# Fitting a minibinder to a lipocalin-like domain

A tyrosine lies on one strand of the target, a lipocalin-like domain-containing protein, just beyond a strongly acidic loop. The starting binder, an 88-residue miniprotein, rested a phenylalanine against it.

Target sequence: MRTVTTCLILLCCLAPGSASGQLPATPLEGSWRLVSQLIIYPDTTIDRGSTLNPSFKILNSTHFAFGRMAADEEEGVYAGGGRYTYDGTHYTEYIEYHSSAPLVGTSITFDVRLEGNRWYHSGQIGDFRLEEVWERITPEWPW

Starting binder: ERRTFSSFREYFRYYAERADEAARKVESGTISSEEAGDYLRAFTAARERFERFLERYKGSPFKAIHPAAEEALESIDRALPLLDIALS

This is the structural model for those sequences.
Amino acid sequence: MRTVTTCLILLCCLAPGSASGQLPATPLEGSWRLVSQLIIYPDTTIDRGSTLNPSFKILNSTHFAFGRMAADEEEGVYAGGGRYTYDGTHYTEYIEYHSSAPLVGTSITFDVRLEGNRWYHSGQIGDFRLEEVWERITPEWPW
Amino acid sequence: ERRTFSSFREYFRYYAERADEAARKVESGTISSEEAGDYLRAFTAARERFERFLERYKGSPFKAIHPAAEEALESIDRALPLLDIALS
């Protein structure tokens, strides 16, 4: 009498329900370069103009991340990231990590307008209004 | 009149310089009551903004910007008591 050892390979057949494999595309997904920044107090504007630090922002379907070179040689890297939501008009960043510790665990909501390869967003940051323009970065080969 | 700066450092430096100037005007007796009142209101409001700025960006890599904000607060804190005296 032979004892049959039951093998086996449990093949988990995942349902074809992942047939799309596709997350809803958001028009904000991609890589972006900062091209202008206004910091607006009630009686004062800071317009970075030609002194604007090189900055990037990257979004996938769930998260944002950004990095900015220091304003001058004395400062380190200013960076952060987390989850985001976008409803077609309001863009909210949920800050999960940031170079500025008091910002961790906060959220910031911006009004967003997309026009071609430009992302315009504005919102209140503590005591000032922020107005920024970002330009989409595309692989050089296709352009 | 609305002012435009190109950086936070320039913004904070402007306030530091204006506060030091206001203090000198009080000490030399060359400040009017109207001018002293205008300075007092502006610096009181700026003091609050700068304190919130430093708290919000505590620990950030804005090392050159943080000292500029602290210097502006120091200049404002020197000027405010003098402006109070000039208005008394």

Those residues were target Tyr78 and binder Phe62. Elsewhere, the binder's short strand paired with target Thr45 and Asp47, its first helix covered a hydrophobic patch around target Ile46, and its second reached target Leu103 and Asp127.

All structures and outcomes here are a structural model's predictions, plausible but untested by experiment. Each mutant was compared with the parent, the best design at that point. Residues belong to the binder unless marked as the target's.

## Arginine 3 to tyrosine, tyrosine 15 to phenylalanine

By the model, this mutant was less likely to bind. Tyr3 kept the strand's backbone hydrogen bond to target Thr45 and added one to target Asp43, while position 15, in the first helix, lost its faint contact with that aspartate. These contacts do not explain the decline.

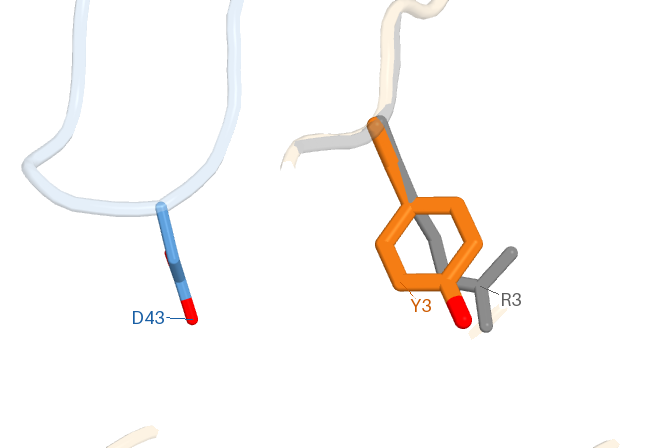
Arginine 3 to tyrosine beside target Asp43, with the old side chain gray, the new one orange and the target blue. Dashes in these pictures mark polar contacts in a single prediction; only those that persist from model to model count as bonds in the text.

## Phenylalanine 8 to leucine, tyrosine 11 to glutamate

Predicted binding became far less likely. The two rings on the first helix had together covered target Ile39, Tyr41, Thr44, Ile46 and Phe128; their replacements reached only target Ile46. Lost hydrophobic coverage and a charge beside the patch could both have contributed.

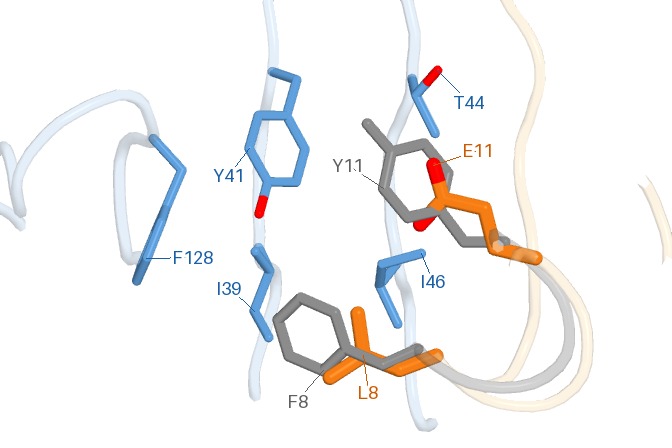
Phenylalanine 8 to leucine and tyrosine 11 to glutamate, with target Ile39, Tyr41, Thr44, Ile46 and Phe128.

## Lysine 63 to arginine

The model judged this mutant less likely to bind. Lys63, in the third helix, had grazed target Glu74 and Glu75. Arginine kept the charge but found no lasting partner, although Ala64 gained contact with target Glu75. Such small shifts leave the cause unclear.

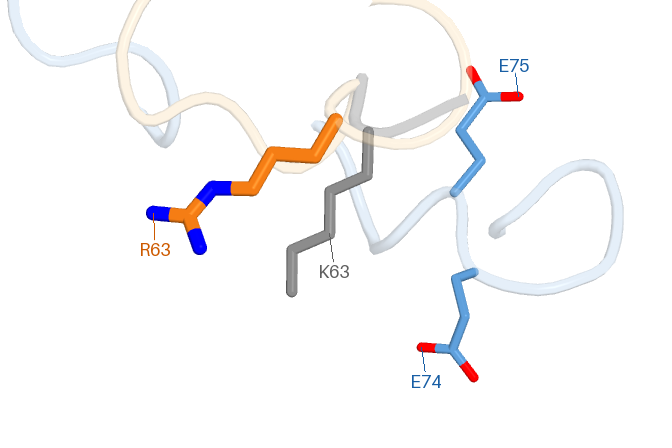
Lysine 63 to arginine near target Glu74 and Glu75.

## Arginine 2 to histidine, proline 61 to glycine

This pair of loop mutations made binding more likely in the model, and both were carried forward. Like the arginine, His2 lay against target Asp43 and Thr44, with rearranged hydrogen bonds nearby. Pro61 had rested on target Gly76 and Val77, whereas the Gly61 backbone hydrogen-bonded to target Arg68 and to the backbone of target Val77. Glycine offers flexibility and an amide hydrogen that proline lacks, which may have helped, but neither mutation was tested alone.

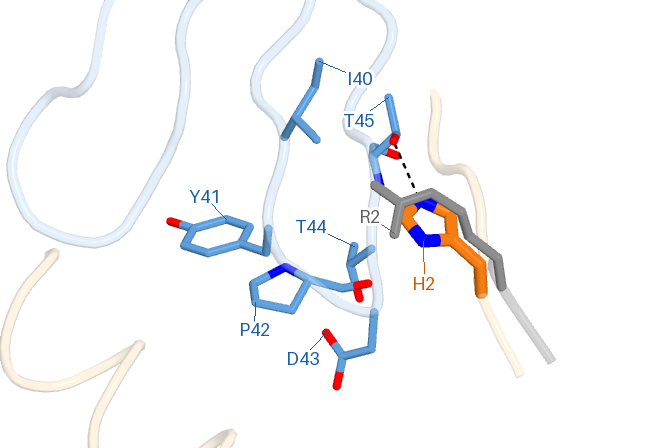
Arginine 2 to histidine along target Ile40 through Thr45.

## Serine 6 to lysine

The predicted chance of binding hardly moved, and the parent was kept. Both loop residues bonded to target Thr51 through their own backbone, which probably made the side chain secondary.

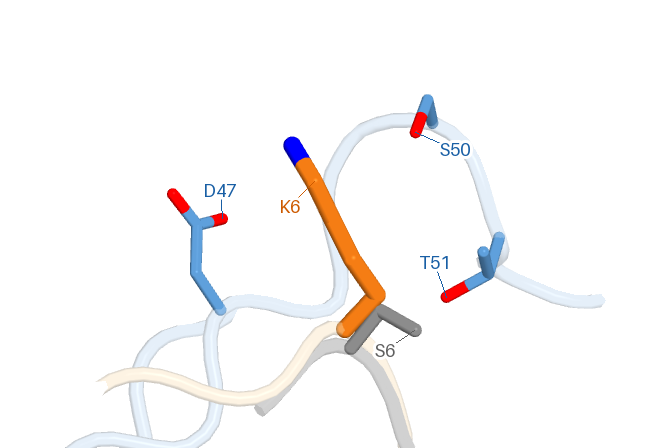
Serine 6 to lysine near target Asp47, Ser50 and Thr51.

## Arginine 56 to isoleucine, tyrosine 57 to glutamate

Together these second-helix mutations left the design far less likely to bind, by the model. Ile56 kept contact with target Leu103 and made a backbone hydrogen bond to target Ser100, but lost target Ile125. Glu57 still met target Tyr78, adding a hydrogen bond, but gave up target Leu103. The new polar contacts apparently could not replace the hydrophobic ones.

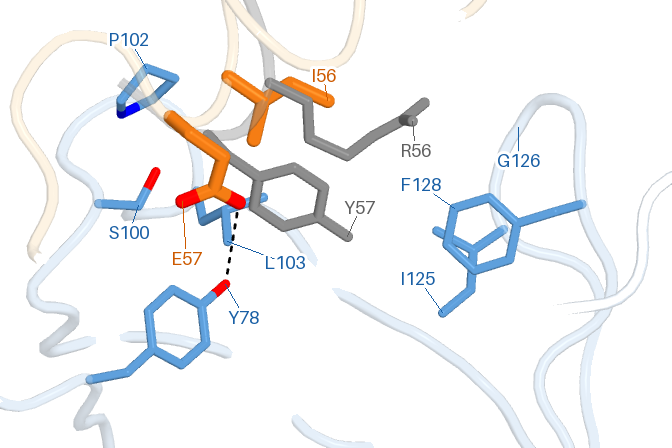
Arginine 56 to isoleucine and tyrosine 57 to glutamate, with target Tyr78, Ser100, Leu103 and Ile125.

## Serine 60 to threonine, glycine 61 to proline

The modelled likelihood of binding fell sharply. Ser60 and Gly61 had both hydrogen-bonded to the backbone of target Val77. Thr60 moved onto target Ser99 and Ser100, and Pro61 held no stable contact, also losing the bond to target Arg68. Undoing this loop's hydrogen bonds is a plausible cause.

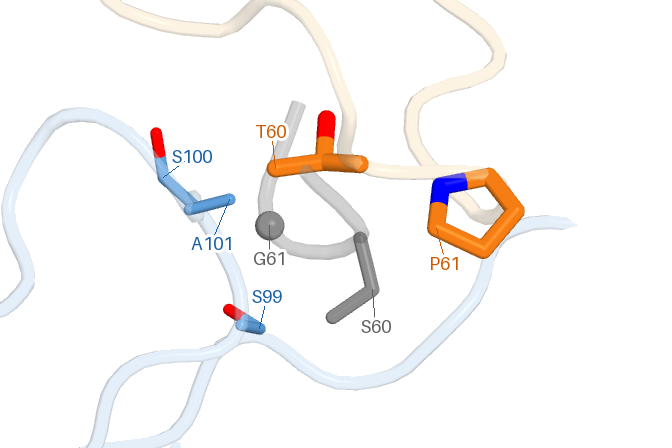
Serine 60 to threonine and glycine 61 to proline near target Ser99, Ser100 and Ala101, with the old binder overlaid on the new pose.

## Arginine 9 to glycine, glutamate 55 to lysine

The model found this mutant about as likely to bind as the parent, which stayed. Both helical positions were peripheral here: position 9 had no persistent target partner, and position 55 only brushed target Pro102, whichever charge it carried.

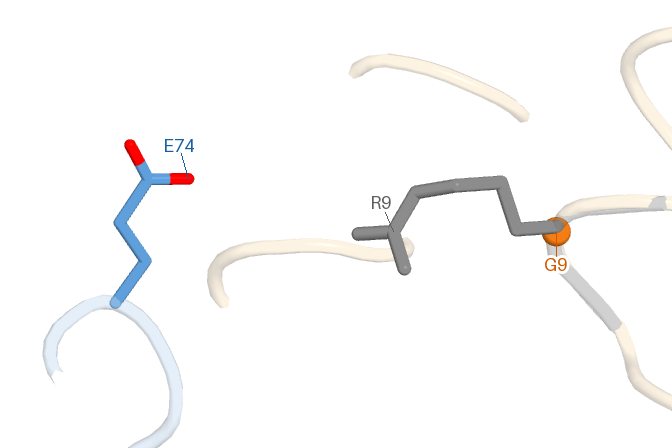
Arginine 9 to glycine near target Glu74.

## Phenylalanine 5 to tyrosine, arginine 49 to serine

Binding was predicted to be far less likely. Tyr5 preserved the strand pairing and the contact with target Thr44. In the second helix, Arg49 had lain against target Tyr41 and formed a salt bridge with target Asp43; the short serine traded both for a hydrogen bond to target Asp127. That points toward position 49, without excluding a cost from the new hydroxyl on Tyr5.

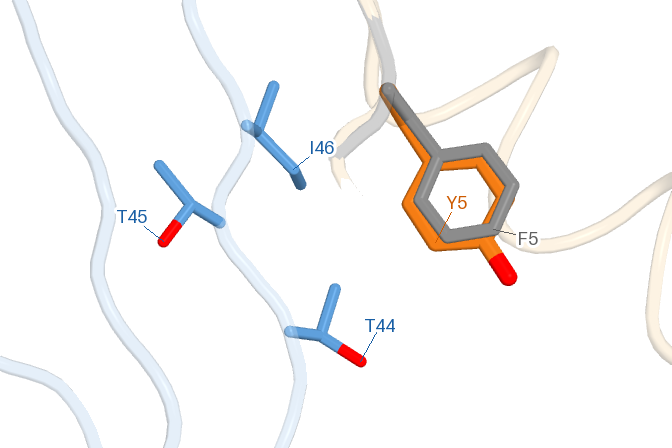
Phenylalanine 5 to tyrosine beside target Thr44, Thr45 and Ile46.

## Arginine 3 to glutamine, phenylalanine 62 to valine

This combination was less likely to bind, according to the model. Gln3 kept the strand's backbone bonds, but Val62 lost the loop's contact with target Tyr78, presumably for lack of reach. The salt bridge from Arg49 and the bond from His2 to target Pro42 also disappeared, so the cause may have been shared.

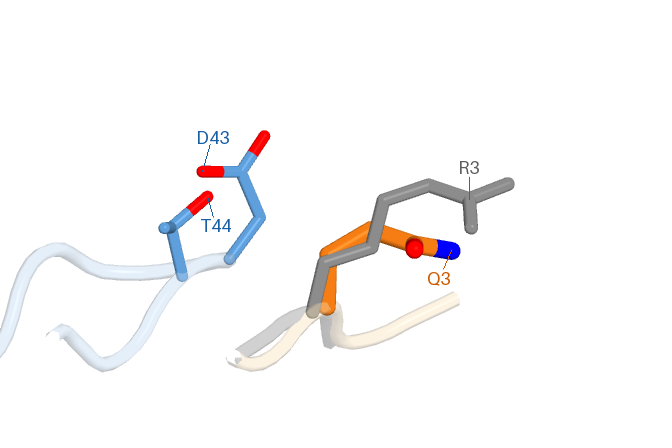
Arginine 3 to glutamine beside target Asp43 and Thr44.

## Serine 60 to valine

The prediction was essentially unchanged, and serine stayed. Valine exchanged the hydrogen bond to target Val77 for packing against target Ser99 and Ser100. Threonine had made the same exchange, which suggests that proline at 61 was the costlier half of that earlier pair.

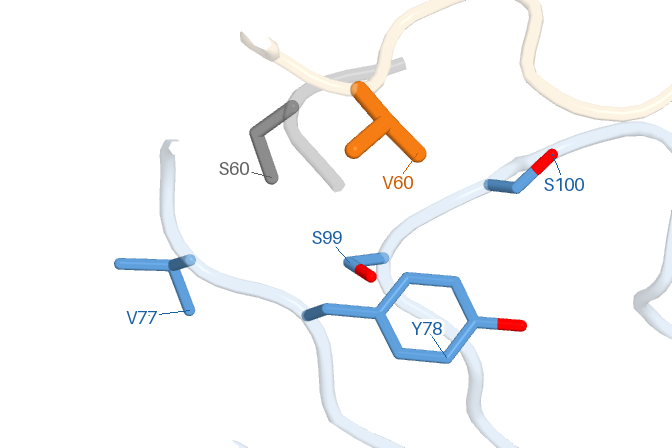
Serine 60 to valine among target Val77, Tyr78, Ser99 and Ser100.

## Phenylalanine 62 to tryptophan

Tryptophan lowered the computed likelihood of binding. It settled on target Ala70 instead of target Tyr78, and Ala64 lost contact with target Glu74. The larger ring may not have fitted where phenylalanine sat.

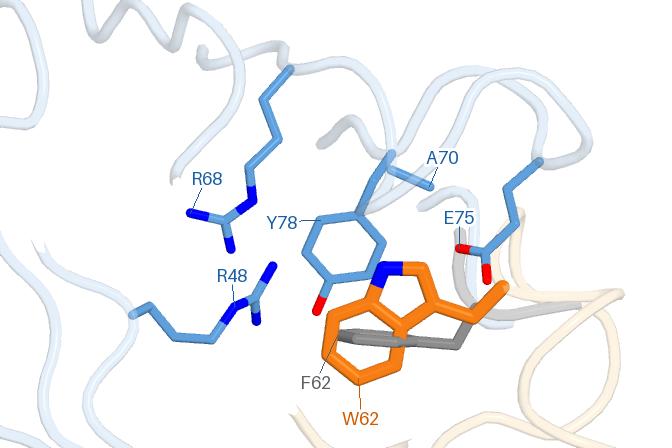
Phenylalanine 62 to tryptophan among target Arg48, Arg68, Ala70, Glu75 and Tyr78.

## Arginine 52 to histidine

This mutant was more likely to bind, by the model, and became the parent. On the second helix, His52 stayed against target Asp127, replacing a salt bridge with a hydrogen bond. Tyr11 regained target Tyr41, and Ala64 met target Glu73. A compact hydrogen-bonding side chain may have let the helices sit better than the long arginine did.

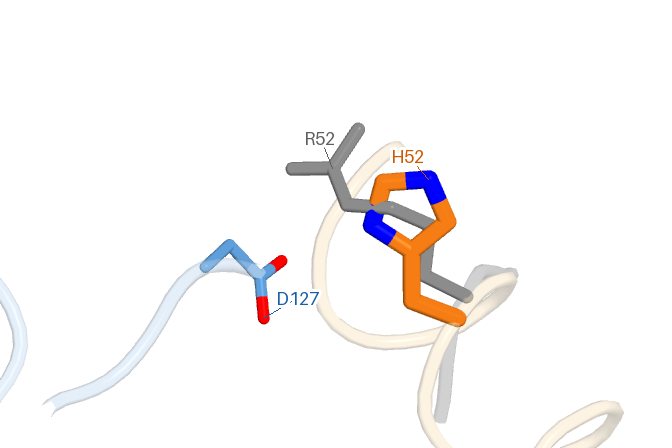
Arginine 52 to histidine beside target Asp127.

## Arginine 56 to isoleucine

Taken alone, this mutation made predicted binding less likely. Isoleucine kept the contacts with target Ser100 and Leu103 but again missed target Ile125, so arginine's length probably mattered. The decline was smaller than when glutamate at 57 accompanied it, hinting that both had carried a cost, although the parents differed.

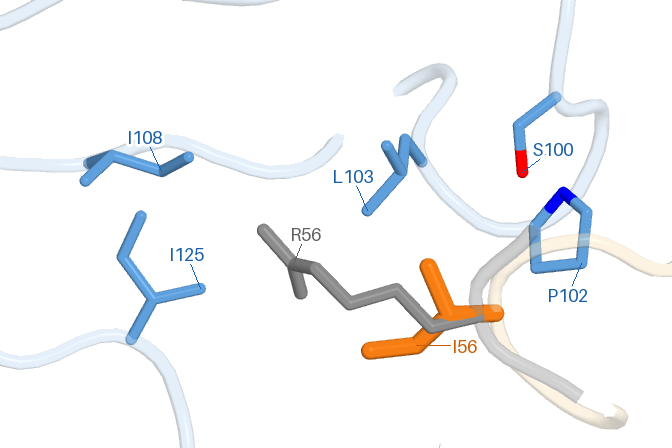
Arginine 56 to isoleucine with target Ser100, Pro102, Leu103, Ile108 and Ile125.

## Serine 60 to valine, alongside His52

Once more the model saw binding as about equally likely, and the parent was retained. Ser60 now only skimmed the target. Valine lay against target Tyr78, Ser99 and Ser100, but the extra contact brought no evident benefit.

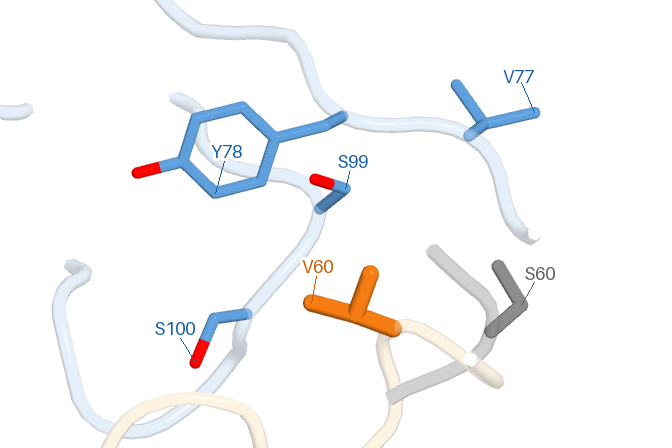
Serine 60 to valine with target Val77, Tyr78, Ser99 and Ser100.

## Histidine 52 to arginine, phenylalanine 62 to proline

The mutant came out less likely to bind in the model. Arg52 restored the salt bridge to target Asp127, while Pro62 lost target Tyr78 and found nothing in its place. Arginine had already proved less favorable at 52, and removing the ring may have added to the cost.

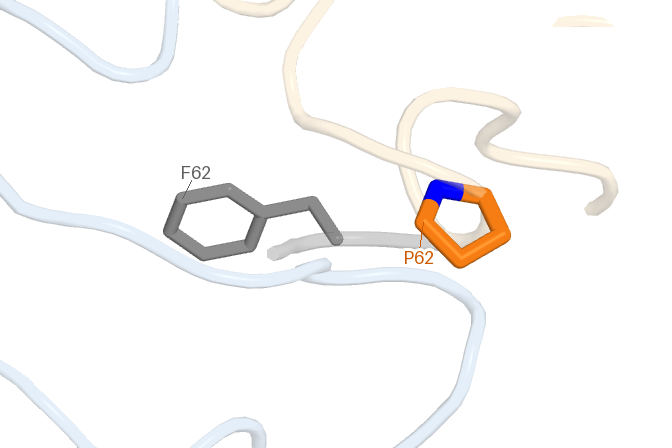
Phenylalanine 62 to proline, with the old binder overlaid on the new pose and no target residue near enough to draw.

## Serine 6 to aspartate, isoleucine 65 to arginine

The model rated binding less likely. Asp6 kept its backbone bond to target Thr51. In the third helix, Ile65 had rested on target Glu73, which arginine scarcely reached despite its complementary charge. Contacts from Arg56, Lys58 and Phe62 to target Leu103, Pro102 and Tyr78 were lost too, suggesting a wider shift that cannot be assigned to either mutation.

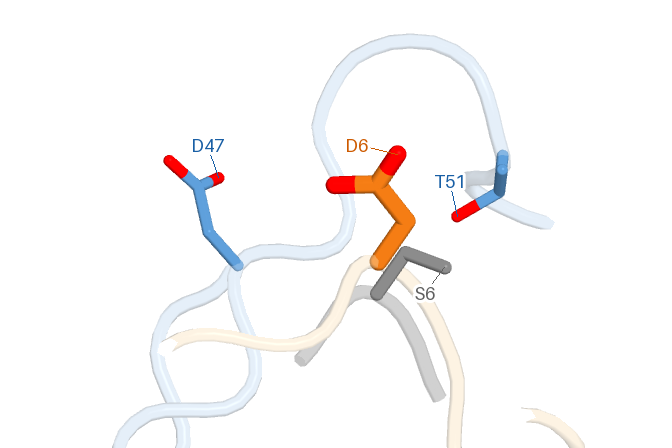
Serine 6 to aspartate near target Asp47 and Thr51.

## The final design and what the target wants

The best design carried arginine 2 to histidine, arginine 52 to histidine and proline 61 to glycine. By the model it was far more likely to bind than the start, and its interface was predicted with confidence.

Final binder: EHRTFSSFREYFRYYAERADEAARKVESGTISSEEAGDYLRAFTAARERFEHFLERYKGSGFKAIHPAAEEALESIDRALPLLDIALS

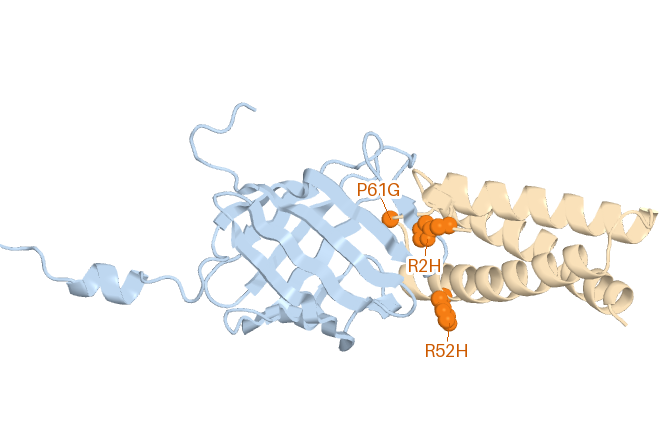
The final complex, with the target pale blue, the binder pale orange and side chains that differ from the start as orange spheres.

The predictions favor a binder strand whose backbone pairs with target Asp43, Thr45 and Asp47 through positions 3 and 5, supported by aromatic residues at 8 and 11 over the patch around target Ile46. Along the second helix, they favor arginine at 49 for target Tyr41 and Asp43, histidine at 52 for target Asp127, and arginine's reach at 56 for target Leu103 and Ile125. Tyr57 and Phe62 meet target Tyr78, and Ile65 rests on target Glu73. His2 and Gly61 were favored as a pair, and the preferences at 8, 11, 49, 57 and 65 also rest on double mutants.

The predictions argue against glutamate in place of the interface tyrosines, proline at 61, and either enlarging or removing the ring at 62. Lysine at 6 and valine at 60 were tolerated, but an added hydrogen bond or salt bridge did not by itself make predicted binding more likely.